The starting design is a 75-residue minibinder that lays two helices against a largely helical surface of a bAvd-like domain-containing protein from Bacteria candidate phyla.

Target sequence: MIHKIYELYKSFHDFLRLFPKSEKYSLGQKIENTILEILEFSLQAASASKQEKTALLKTTDIKLNLLKILIRLANEIKAIDNKKYLILQEKLQEIGKMIGGWMRYLN

Starting design: MNLEEATSELIMLLKIKAVFGRIFAMKAEKGAITNPNVDPDVIEELFSLYRILLKDIAEQVKIYKRAVEEDRRNS

The predicted pose of the binder on its target:
Amino acid sequence: MIHKIYELYKSFHDFLRLFPKSEKYSLGQKIENTILEILEFSLQAASASKQEKTALLKTTDIKLNLLKILIRLANEIKAIDNKKYLILQEKLQEIGKMIGGWMRYLN
Amino acid sequence: MNLEEATSELIMLLKIKAVFGRIFAMKAEKGAITNPNVDPDVIEELFSLYRILLKDIAEQVKIYKRAVEEDRRNS
Repeated sequence: MIHKIYELYKSFHDFLRLFPKSEKYSLGQKIENTILEILEFSLQAASASKQEKTALLKTTDIKLNLLKILIRLANEIKAIDNKKYLILQEKLQEIGKMIGGWMRYLN
Repeated sequence: MNLEEATSELIMLLKIKAVFGRIFAMKAEKGAITNPNVDPDVIEELFSLYRILLKDIAEQVKIYKRAVEEDRRNS
């Protein structure tokens, strides 16, 4: 999971360089910071006790849902094209499946 | 890669390293208080990614240094 989030961050950073200047330091930076938060909560969850993991994974999932909304917005305003959007969406869906799998395992 | 791009990439990697730094500091504090057996495979995955990150930083530092030198020659 954490390797997939690292690869997502690198992919988005590549796309961020092509953002229009009007959105690069607003929406673009918000997306990048949200990915960093997901990485931090995921690393905390990976090394946490079983009792703490569920709350950390729920927080990670909430942030991931926010990230999906922000990336959709980026596509709607044309900061990223449909091809880049689909690349990011595939990575987001994979990470979401991994989070869901962990939460089911802990129950 | 021009200087602006090389700088941006290096800063991105250093932000990720700062995340790892916070996690390591937090675990050092909690390690003295809690001693559960953590799954070795989870610990290995965390350190595996950290090693990849450090390798990526080292490569990007080389790229950055070349970009600085090239920028100075062209100014």

All structures and binding outcomes here are predictions from modeled complexes, not measurements. Residues belong to the binder unless marked as the target's.

Along helix 1, M12, L13 and I16 cover the area around target Y6 and Y9, F20 and I23 meet target L43, and R22 forms a salt bridge with target E40. On helix 2, E45 and L49 lie against the target's N-terminal end, while D56 reaches target Y6 and K10. This design is the current lead until a variant outranks it.

## Round 1

What does F20L/I52Y do? The pair is predicted to be damaging, so the starting design stays. F20 normally rests on target L43, while I52 only grazes target H3 and Y6. The variant cannot be placed reliably, and either the smaller leucine or the bulkier tyrosine could be responsible.

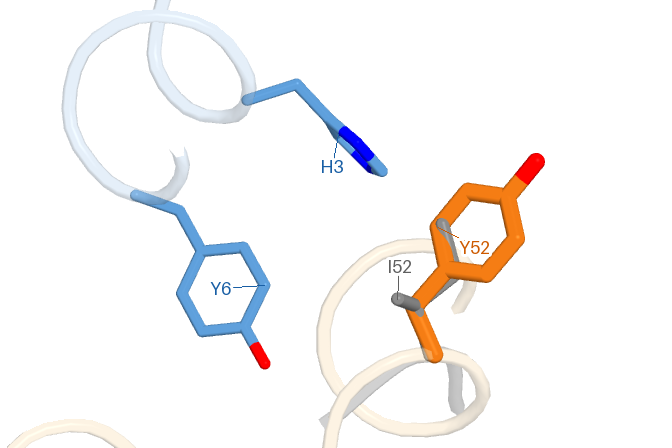
I52Y beside target H3 and Y6, with the old side chain gray, the new one orange and target residues blue. These views use one predicted model apiece and draw its polar contacts as dashes; the text follows the consensus of the predictions, so the two can differ.

## Round 2

How does K27M/V38L fare? It is predicted to be advantageous and becomes the current lead. M27 gives up the lysine's hydrogen bond to target S47 but still packs there. In the loop, L38 reaches the same serine, where V38 had no lasting contact. Nonpolar cover may suit this spot.

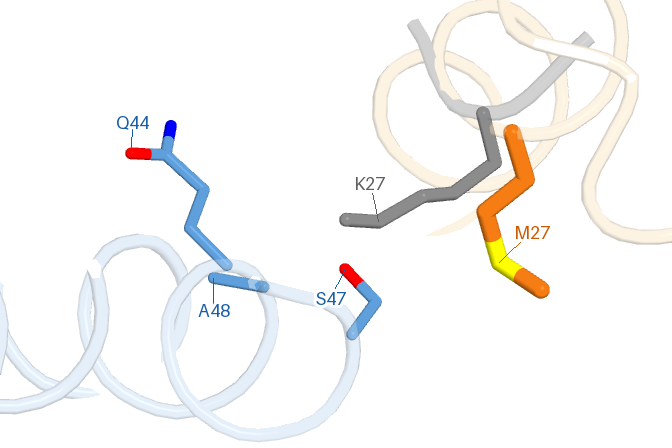
K27M with target Q44, S47 and A48.

## Round 3

What follows from S8Y/E9L/L53I? These replacements are predicted to be damaging and are dropped. Y8 trades the serine's hydrogen bond to target H13 for one to target E32, L9 removes a negative charge near target D14, and I53 still touches target Y6. Elsewhere, contacts form but others vanish, including M12 with target H13 and M27 with target S47, which may outweigh the gains.

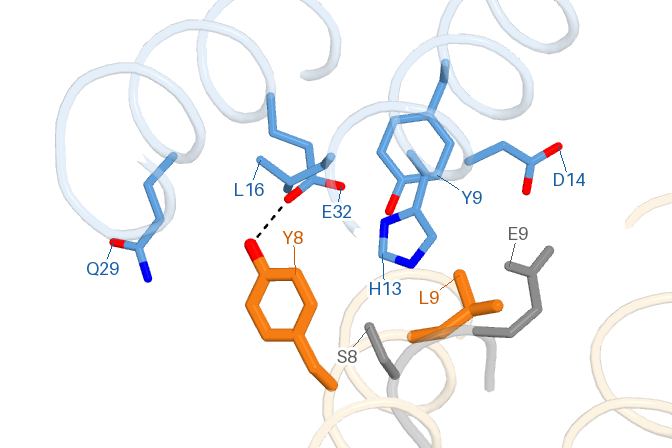
S8Y/E9L among target Y9, H13, D14 and E32.

## Round 4

And R22N/E45M/D56Y? The combination is predicted to be severely damaging, leaving the current lead in place. It removes the charges paired with target E40 and K10, along with the side chain that hydrogen-bonds to the backbone of target M1. No dependable binding arrangement emerges, suggesting that some of these polar links matter.

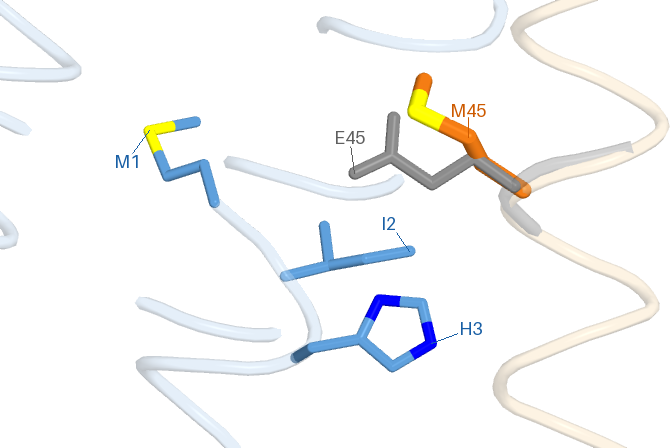
E45M near target M1, I2 and H3, with the variant laid onto the earlier pose.

## Round 5

Where does E9T/L49Q rank? Predicted to be advantageous, it takes over as the current lead. T9 only brushes target H13 and R17, but plausibly relieves repulsion from target D14. Q49 keeps the leucine's packing against target I2, H3 and Y6 and adds a hydrogen bond to that histidine. Either replacement could account for the gain.

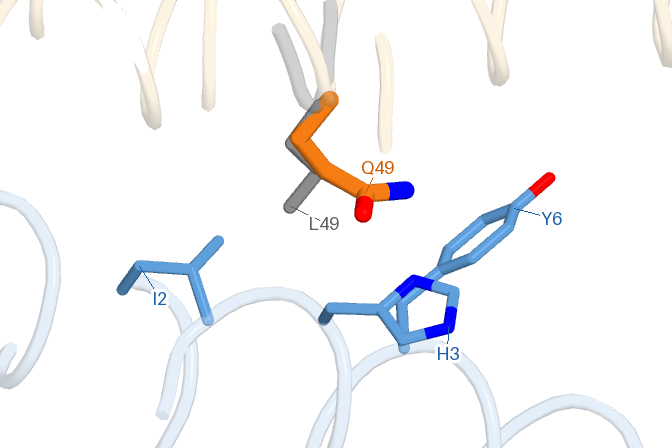
L49Q against target I2, H3 and Y6.

## Round 6

What happens with M12E/L13Y? This pair is predicted to be very damaging and is set aside. M12 lies across target Y9, K10 and H13, with L13 against target Y6. The variant finds no trustworthy placement, perhaps because burying a glutamate is costly or the tyrosine crowds its neighbors.

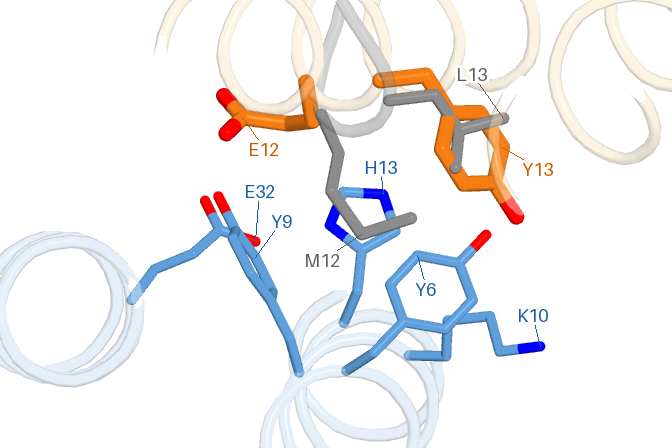
M12E/L13Y overlaid on the earlier pose, with target Y6, Y9, K10 and H13.

## Round 7

How about M26Y/L53H? It is predicted to be strongly damaging, and neither replacement is kept. M26 leans on target Q44 and L53 on target Y6, but the variant's position is uncertain. A rigid ring may fit worse than flexible methionine, or histidine may be too polar at 53.

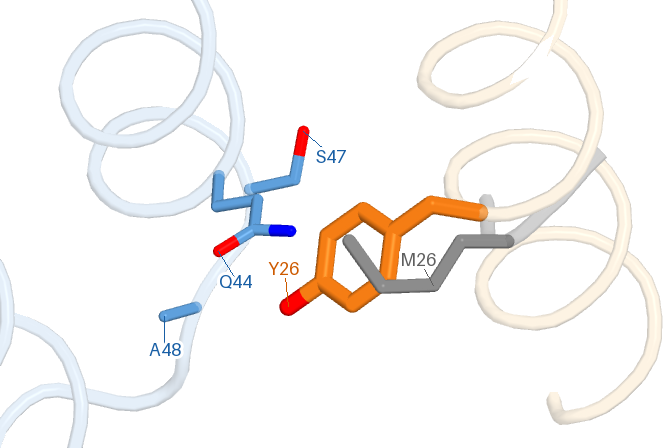
M26Y beside target Q44, S47 and A48.

## Round 8

What comes of I16T/Q49L? The change is predicted to be advantageous and is carried forward. T16 retains target Y6 but lacks the isoleucine's reach to target Y9 and L39. The restored L49 packs as glutamine did, minus its hydrogen bond, and T9 replaces S8 in bonding to target H13. These contacts do not readily explain the gain.

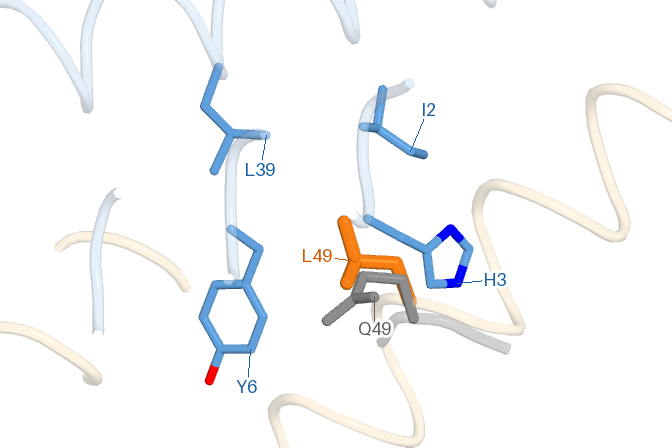
Q49L with target I2, H3, Y6 and L39.

## Round 9

How does R22H/E45M compare? It is predicted to be highly damaging, so the current lead holds. Histidine, shorter than arginine and mostly neutral, is unlikely to sustain the salt bridge to target E40, and methionine removes a charge beside target I2. With no reliable modeled arrangement, and both positions changed as in round 4, their effects remain entangled.

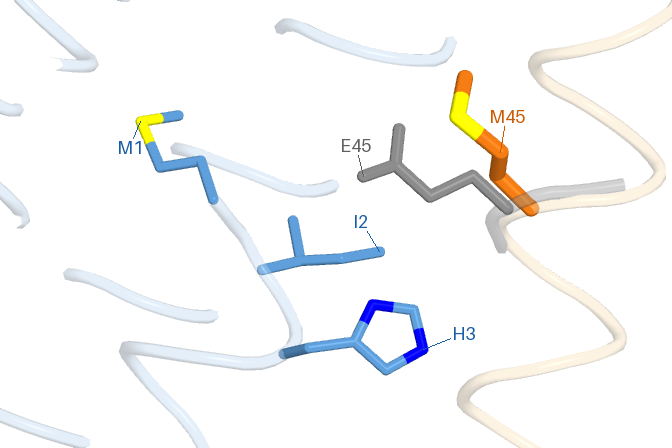
E45M superimposed on the earlier pose, beside target M1, I2 and H3.

## Round 10

What is the effect of I23H/K30N? These replacements are predicted to be damaging and go no further. H23 hydrogen-bonds to target S47 and the backbone of target L43, but loses the isoleucine's packing on target Q44. N30 gives up a salt bridge to target E52, and M26 and L46 also lose packing. The new bonds apparently do not repay those losses.

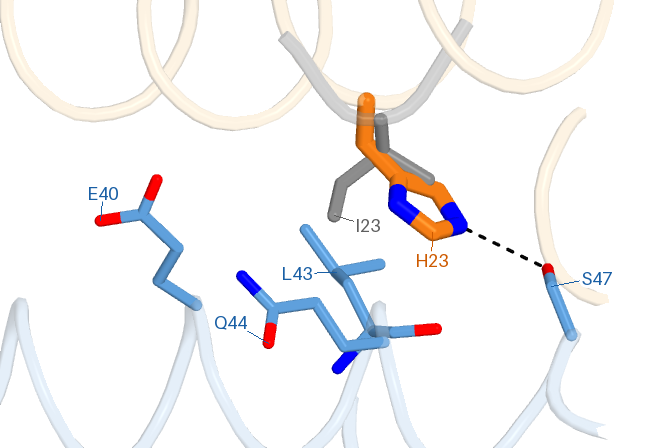
I23H among target E40, L43, Q44 and S47.

## Round 11

What does V42D do alone? This replacement is predicted to be advantageous and joins the current lead. Aspartate keeps the valine's contact with target A46, reaches target W102 and forms a salt bridge with target K53. Adding a complementary charge while preserving packing is the likely reason.

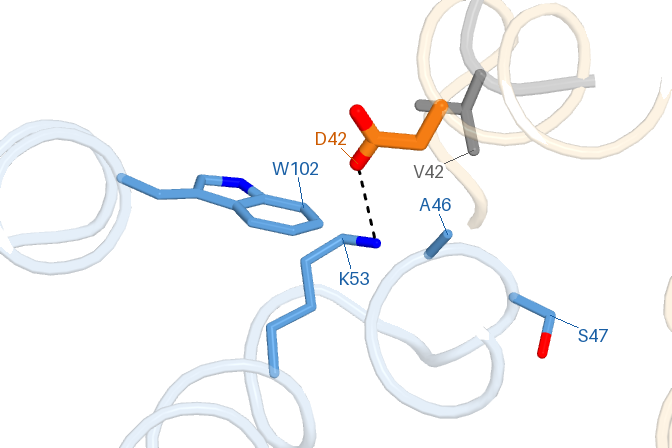
V42D with target A46, S47, K53 and W102.

## Round 12

How does T9D/K15I/T16W turn out? The trio is predicted to be severely damaging and is discarded. Beforehand, T9 hydrogen-bonds to target R17, K15 skims target Y9 and L36, and T16 sits on target Y6. The variant has no convincing placement. Tryptophan may be too large, and aspartate may revive repulsion from target D14.

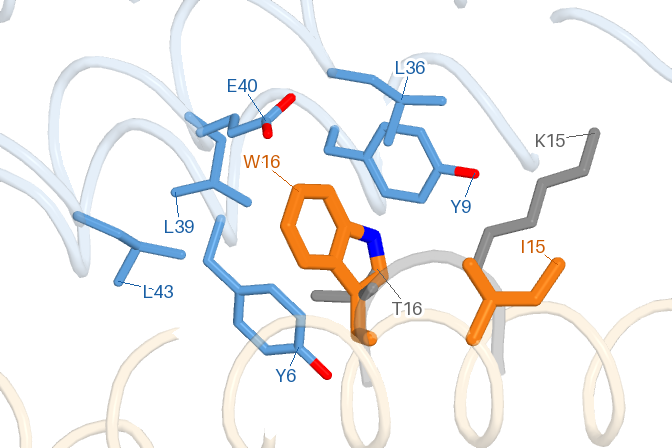
K15I/T16W near target Y6, Y9, L36 and L39.

## Round 13

What about M1D/D42V/E45F? It is predicted to be very damaging, and the current lead is unchanged. The binder shifts to a different pose, with V42 on target Y6 and F45 on target Y6, Y9 and K10, while D1 makes no persistent contact. Losing the D42 salt bridge and the E45 hydrogen bond to target H3 may allow this shift.

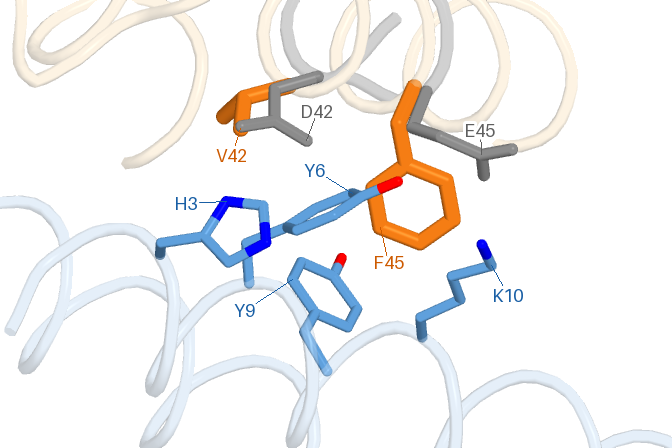
D42V/E45F with target H3, Y6, Y9 and K10, the old binder laid onto the new pose.

## Round 14

Where does S8Y/V19N land? Predicted to be strongly damaging, it is not retained. S8 hydrogen-bonds to target H13, and V19 nestles against target L36 and E40. The variant cannot be positioned with confidence. Both variants carrying Y8 rank lower, hinting that bulk is unwelcome there, though polar asparagine could also spoil the valine's packing.

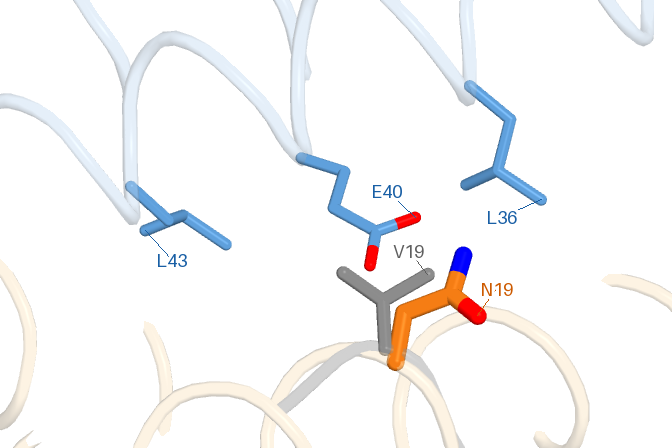
V19N placed on the earlier pose, with target L36, E40 and L43.

## Round 15

What results from L38V/L49A/L53F? Together they are predicted to be advantageous and become the current lead. Position 38 moves from target A48 to target S47. A49 lets go of target Y6 but still touches target I2 and H3, with a backbone hydrogen bond to the latter. F53 packs on target Y6, as leucine did. The small alanine may let helix 2 settle closer while the aromatic rings meet, though no replacement is tested alone.

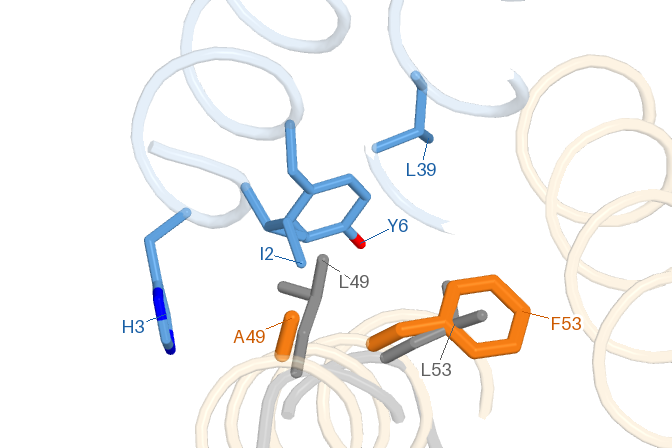
L49A/L53F against target I2, H3, Y6 and L39.

## Round 16

How does E5V/L13Y/I23P perform? The set is predicted to be highly damaging and is left behind. V5 stays on target R17, and Y13 touches target K10 as well as target Y6. P23 keeps target L43 but loses target Q44. Proline lacks the backbone NH that a helix uses, so it may distort helix 1, where T9 and M12 lose backbone hydrogen bonds to the target.

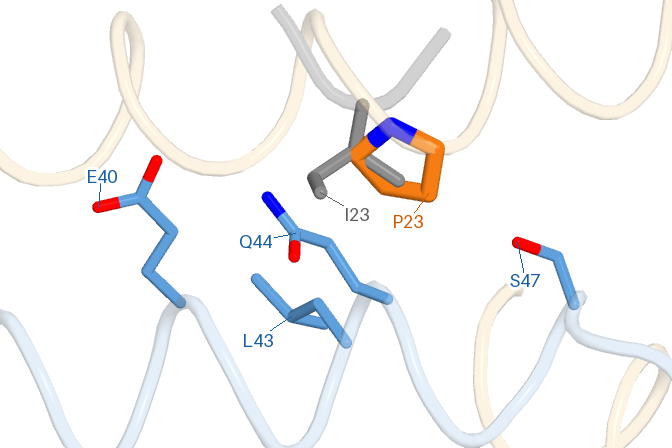
I23P beside target E40, L43, Q44 and S47.

## What the predictions favor

The best design comes from round 15 and is predicted to rank far above the start. It carries E9T/I16T/K27M/V42D/L49A/L53F, with position 38 back at valine.

Final design: MNLEEATSTLIMLLKTKAVFGRIFAMMAEKGAITNPNVDPDDIEELFSAYRIFLKDIAEQVKIYKRAVEEDRRNS

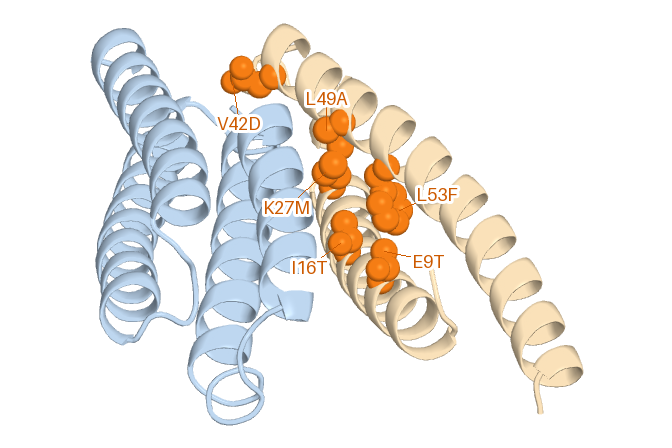
The final complex, with the target pale blue, the binder pale orange and side chains that differ from the start as orange spheres.

The predictions favor a mostly nonpolar face: M12 across target Y9, K10 and H13, L13 and F53 on target Y6, V19 on target L36, and F20, I23 and L46 on target L43. M26, M27 and V38 extend it over target Q44 and S47. Small side chains serve at 8, 9, 16 and 49.

Around this face, they favor complementary charges: R22 for target E40, D42 for target K53 and D56 for target K10, with E45 bonding to the target's N-terminal backbone. Only D42 is supported by a replacement made alone.

The combined replacements argue, less directly, against removing those charges, putting polar groups at 12, 19, 23 or 53, placing an acid at 9, adding large rings at 8, 13 or 16, or inserting proline into helix 1.